Student: The target is S-ribosylhomocysteine lyase from Borreliella afzelii: MKKITSFTIDHTKLNPGIYVSRKDTFENVIFTTIDIRIKAPNIEPIIENAAIHTIEHIGATLLRNNEVWAEKIVYFGPMGCRTGFYLIIFGNYESKDLIDLISWLFSEIVNFSEPIPGASHKECGNYKEHNLDMAKYESSKYLQILNNIKEENLKYP

The starting design is a 71-residue minibinder: SLARYLRGAQKFFDFMQEKGMFEDDLDHYVEIVKIEVKKFFDENPVEELSEADLLEIAEKVQARHRERKAQ

A model of the two together, with the target as the first chain:
Amino acid sequence: MKKITSFTIDHTKLNPGIYVSRKDTFENVIFTTIDIRIKAPNIEPIIENAAIHTIEHIGATLLRNNEVWAEKIVYFGPMGCRTGFYLIIFGNYESKDLIDLISWLFSEIVNFSEPIPGASHKECGNYKEHNLDMAKYESSKYLQILNNIKEENLKYP
Amino acid sequence: SLARYLRGAQKFFDFMQEKGMFEDDLDHYVEIVKIEVKKFFDENPVEELSEADLLEIAEKVQARHRERKAQ
């Protein structure tokens, strides 16, 4: 069985941050998968499901409407462990190249004041589980890390 | 040009996410999606994926993912 990249990382030493999880090549096109690690795994409380769902819906909408990046965004979605998100981007990037994009994303979530995109019954299969206040709280804590980002927040241990 | 394939992959990931069809972390799907979307475009001379096309690809992706996970 091929070992999934996330199983090869020492999670007891993983800080919140931005990491390159993997790069995939298909017909000379590179996809970069980014680990947006919001919580220190096994140390901090996980993000509650309703907050995860809210960050997912707002975040995906913001990324698809970003003038510079929208056409490069392949996927934005939560980790099963609920400590962060994966972002797949068309192109060859390092963690530091994405600091501005991810800082912008979570800043926009912190300041979000509109109806949550895709939260209606017709738009989402799990429309009942949203929590904007907790999404903002988790986003603001992560943004504090991003505002003081260091090498240990950008490279897997 | 691979533009059609890349737009198709974006649309497919959006479809899976919107319908809540991801049963695992993304790492489980990236390679499967690349294979199945490319295979579909190779077999079907369409410019864009319809909703019916997306559902057909999703069923194959889910079947392959579940088969892989059962091993």

What does the site look like?

Tutor: The target's strands present hydrophobic and aromatic side chains, including Phe26, Phe31, Tyr75, Tyr86, Ile88 and Phe90, with polar Ser6, Arg22 and Glu56 nearby. Every structure and binding effect we discuss is computed, not measured.

Student: How does the first step, Q17Y/L26I/K38W, affect affinity?

Tutor: It has no discernible predicted effect, so the start remains the incumbent, our best design so far. Neither version has a reliable placement on the target, leaving no contacts to interpret.

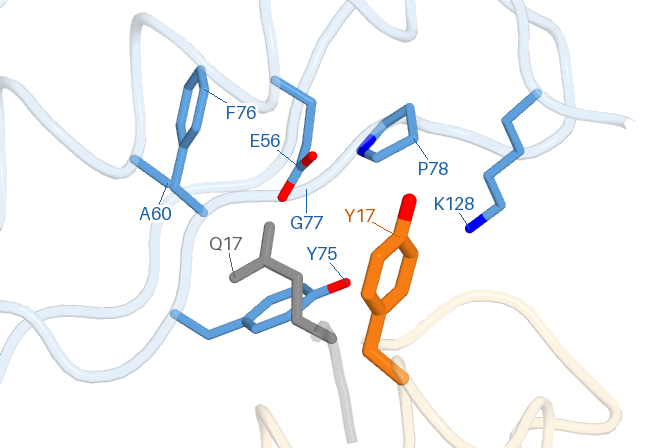
Q17Y, with the old side chain gray, the new one orange, and target residues including Glu56 and Tyr75 blue. Dashes in these pictures mark polar contacts in a single prediction; the description keeps to bonds found in a majority of the models.

Student: Which way does binding move with Q10W/Q17S/D27L?

Tutor: Neither way, by prediction. These replacements add hydrophobic surface to both binder helices, but the placement stays uncertain and the incumbent stands.

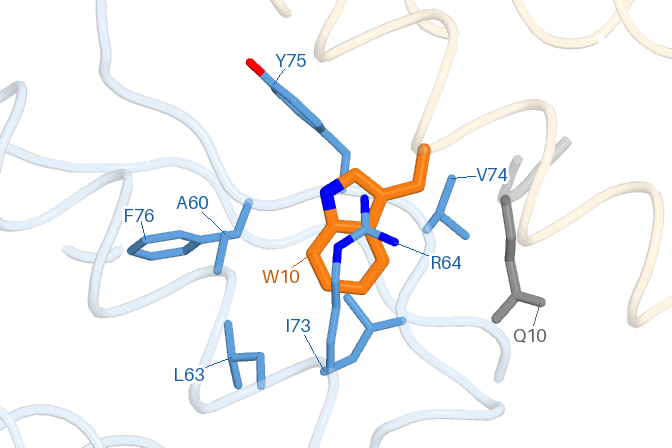
Q10W near target Arg64, Ile73 and Val74.

Student: What's the likely effect of L6I?

Tutor: Likely no real change. Shifting a side-chain branch in the binder's first helix leaves the docking unresolved, so Leu6 stays.

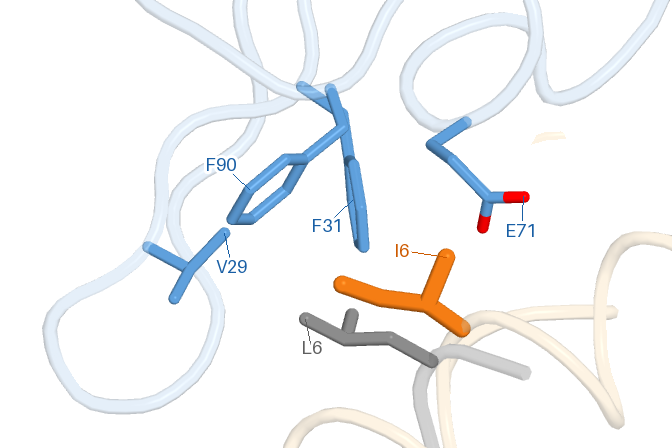
L6I with target Val29, Phe31 and Phe90.

Student: Evaluate the effect of Q17N on affinity.

Tutor: Predicted affinity increases slightly, making this the incumbent. The binder now has a credible placement, with its Asn17 hydrogen-bonding to target Glu56 and Tyr75 and resting against that tyrosine. Asparagine keeps glutamine's amide on a shorter stem, which may position it better for those partners.

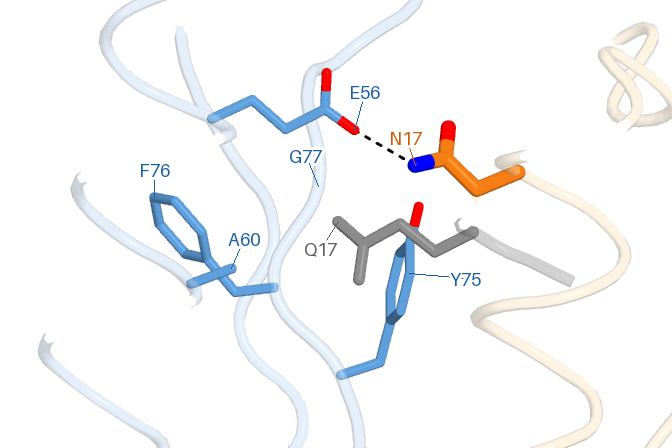
Q17N beside target Glu56 and Tyr75.

Student: In which direction does D25W/L26V take binding?

Tutor: Downward in the prediction, so it is dropped. Binder Asp25 touches target Met79 and Tyr86 and hydrogen-bonds to the Gly80 backbone, while binder Leu26 nestles against target Tyr75, Tyr86 and Ile88. With both replaced, the placement becomes unreliable, and either could be responsible.

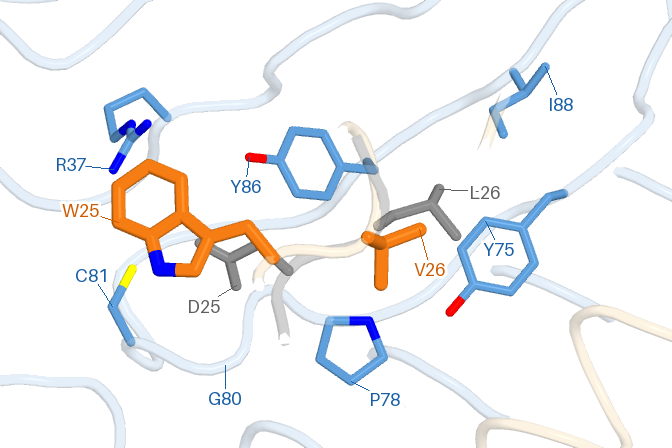
D25W/L26V among target Tyr75, Gly80, Tyr86 and Ile88.

Student: What should I expect from N17F/L26D?

Tutor: Expect a loss in binding, again without a dependable placement. Phenylalanine cannot make binder Asn17's hydrogen bonds, and aspartate brings charge to a largely hydrophobic patch. Both are plausible causes, and the incumbent stays.

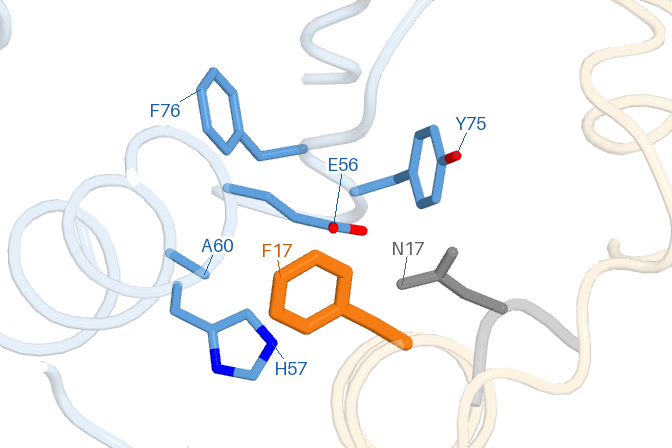
N17F near target Glu56, His57 and Tyr75.

Student: How does A9L/K34L affect affinity?

Tutor: Predicted affinity increases greatly, and both replacements carry forward. Binder Ala9 only grazes target Val74, whereas Leu9 reaches target Phe31. On the second helix, Leu34 gives up Lys34's hydrogen bond to the target's Thr25 backbone, keeps contact with Phe26 and Phe31, and adds Asp24. Binder Leu6 also settles against target Phe31 and Phe90. Leucines from both helices now gather around one aromatic ring, probably shielding it from water, though neither replacement can take sole credit.

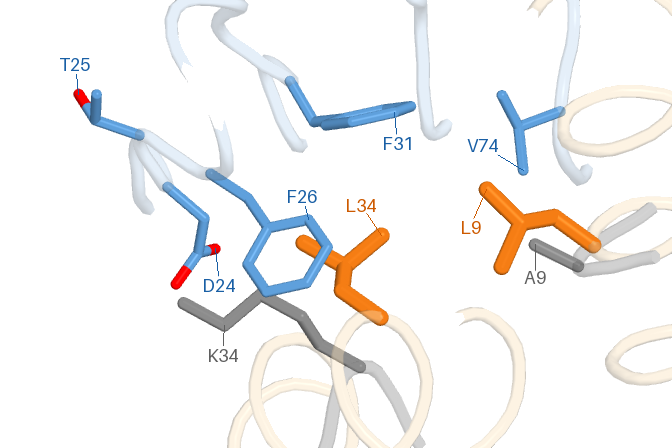
A9L/K34L with target Asp24, Phe26, Phe31 and Val74.

Student: Which way does E18W/L34F move binding?

Tutor: Downward, as modelled, so neither is kept. Binder position 18 makes no lasting contact either way, and Phe34 touches the same residues as Leu34. Elsewhere, salt bridges from binder Asp14 to target Arg64 and binder Lys38 to target Glu27 disappear, perhaps because extra bulk shifts the binder.

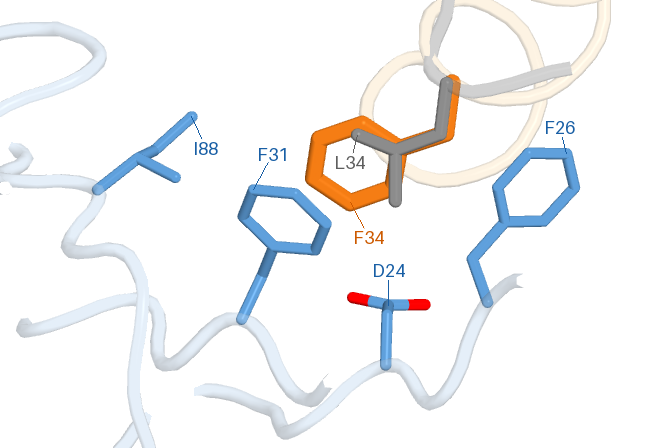
L34F beside target Asp24, Phe26 and Phe31.

Student: What's the likely effect of N17W/L34M/I35V?

Tutor: A large predicted loss, so the incumbent holds. Binder Trp17 touches target Glu56, Tyr75 and Pro78 but lacks the hydrogen bond to Tyr75. Binder Met34 retains only target Phe31, and Val35 scarcely reaches target Phe26, which Ile35 contacts. The cost may be spread over both helices.

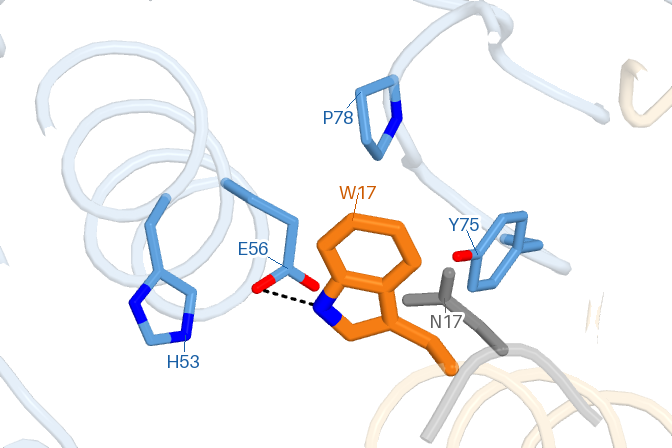
N17W with target Glu56, Tyr75 and Pro78.

Student: Evaluate D27E/K38G/D42K.

Tutor: Computed affinity increases slightly, and this becomes the incumbent. Like Asp27, the binder's longer Glu27 hydrogen-bonds to target Thr5 and Ser6. It also bonds to target Tyr86, though a backbone bond to Arg22 goes. Gly38 gives up Lys38's salt bridge with the target's own Glu27, but Lys42 forms one where Asp42 had placed a like charge. Longer reach or relieved repulsion could explain the gain.

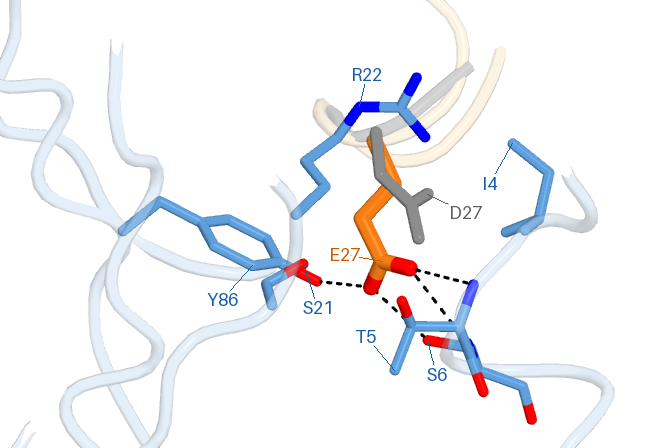
D27E among target Thr5, Ser6, Arg22 and Tyr86.

Student: Does V30N move binding up or down?

Tutor: Neither, by prediction, so Val30 stays. It lies against target Arg22, Asp24 and Ile88, while Asn30 keeps Arg22 and hydrogen-bonds to target Thr33. Polar gains may offset lost packing.

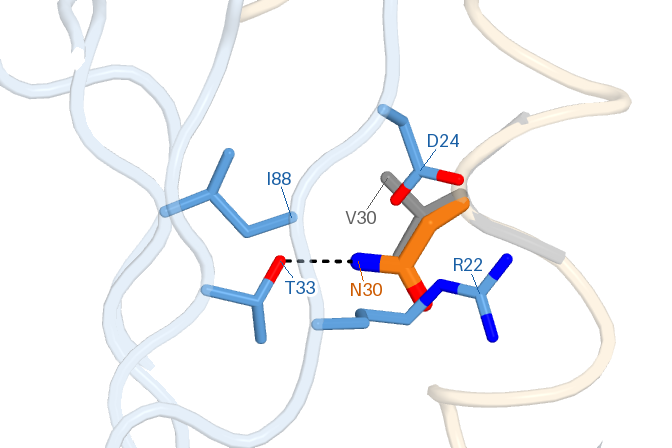
V30N with target Arg22, Asp24, Thr33 and Ile88.

Student: What is L26S likely to do?

Tutor: Likely little, and Leu26 remains. Serine keeps contact with target Tyr75 but loses Tyr86 and Ile88. A large side chain seems dispensable here, which cautions against blaming the earlier losses simply on removing leucine.

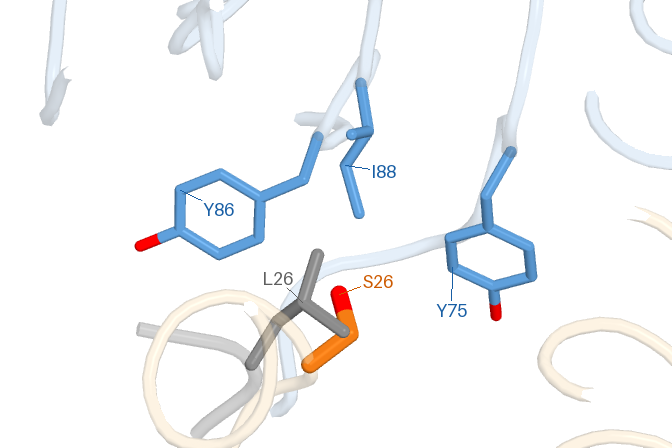
L26S beside target Tyr75, Tyr86 and Ile88.

Student: How does L6Y/D25M/I35W affect affinity?

Tutor: Predicted affinity decreases, so the set is dropped. Binder Tyr6 keeps target Phe90 but leaves Phe31, hydrogen-bonding to the backbone from Glu71 to Ile73. Met25 trades target Tyr86 for Ser6 and Phe7, and Trp35 meets target Phe26 more fully. Disturbing the leucine cluster may outweigh these new contacts, but no replacement is isolated.

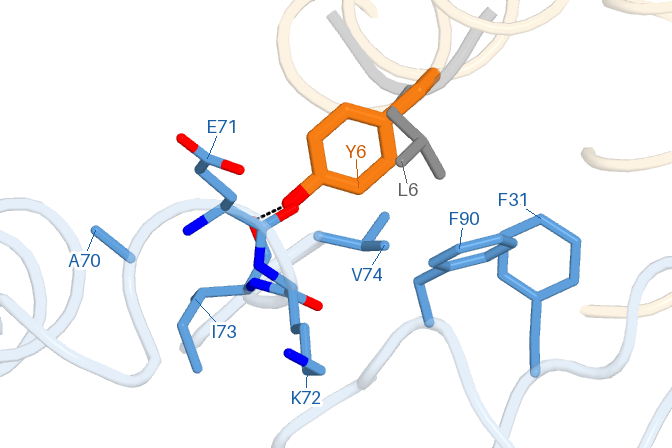
L6Y with target Phe31, Glu71, Lys72, Ile73 and Phe90.

Student: Which direction does binding take with Q10Y/E27L/H28W?

Tutor: No shift is predicted, and the incumbent stands. Binder position 10 switches its hydrogen bond from the target's Ile73 backbone to Arg64. Leu27 loses glutamate's side-chain hydrogen bonds but still touches target Tyr86, Trp28 keeps target Phe7, and both bond through their backbones to target Lys2. These exchanges may cancel.

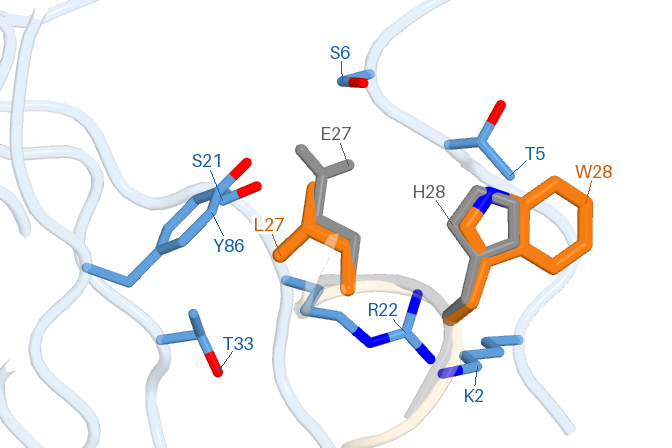
E27L/H28W near target Lys2, Thr5, Ser6 and Tyr86.

Student: What's the likely effect of Y5L/E27W?

Tutor: No real change is expected, so neither is kept. Binder position 5 exchanges target Phe26 and Phe31 for Phe90. Trp27 loses the hydrogen bonds to target Thr5 and Tyr86 but bonds to Ser6, Ser21 and Arg22, suggesting that this region accepts varied chemistry.

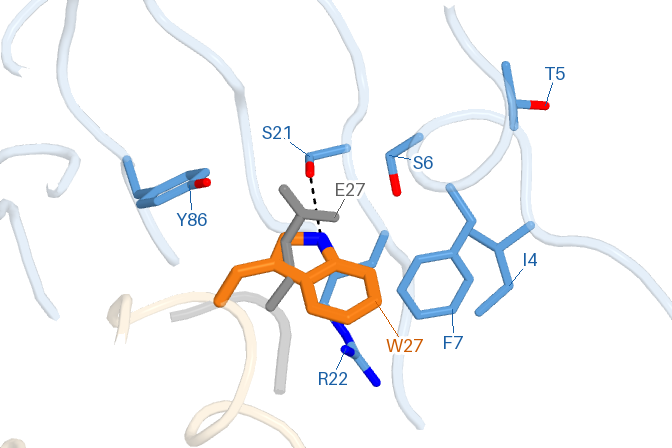
E27W among target Ser6, Phe7, Ser21, Arg22 and Tyr86.

Student: Evaluate the effect of L34I.

Tutor: There is no discernible effect on predicted affinity, and Leu34 stays. Isoleucine loses target Asp24 but keeps Phe31, which may be enough for an aliphatic side chain of this size.

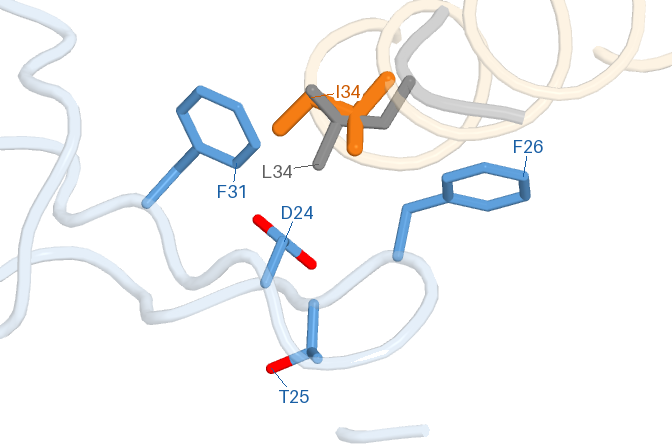
L34I beside target Asp24, Phe26 and Phe31.

Student: Which design comes out best overall?

Tutor: The one carrying A9L/Q17N/D27E/K34L/K38G/D42K, predicted to bind far better than the start and with a confidently modelled interface: SLARYLRGLQKFFDFMNEKGMFEDDLEHYVEIVLIEVGKFFKENPVEELSEADLLEIAEKVQARHRERKAQ

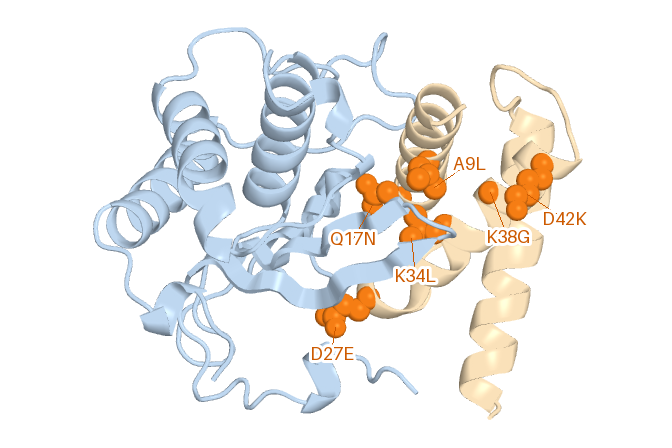
The final complex, with the target pale blue, the binder pale orange and the replaced side chains as orange spheres.

Student: What does this target want from a binder?

Tutor: The predictions favor medium-sized aliphatic side chains around target Phe31: leucines at binder positions 6, 9 and 34, with isoleucine tolerated at 34. Binder Leu2, Tyr5 and Phe13 extend that hydrophobic face. They also favor a short amide at position 17, bridging target Glu56 and Tyr75.

More modestly, they favor the set that places glutamate at 27 near target Ser6 and Tyr86 and lysine at 42 opposite target Glu27, although binder positions 26, 27 and 30 each accept quite different residues.

Be wary of aromatics at binder positions 6, 17 and 34, and of large hydrophobic replacements for Asp25. Each appears in designs predicted to bind worse, though always alongside other changes.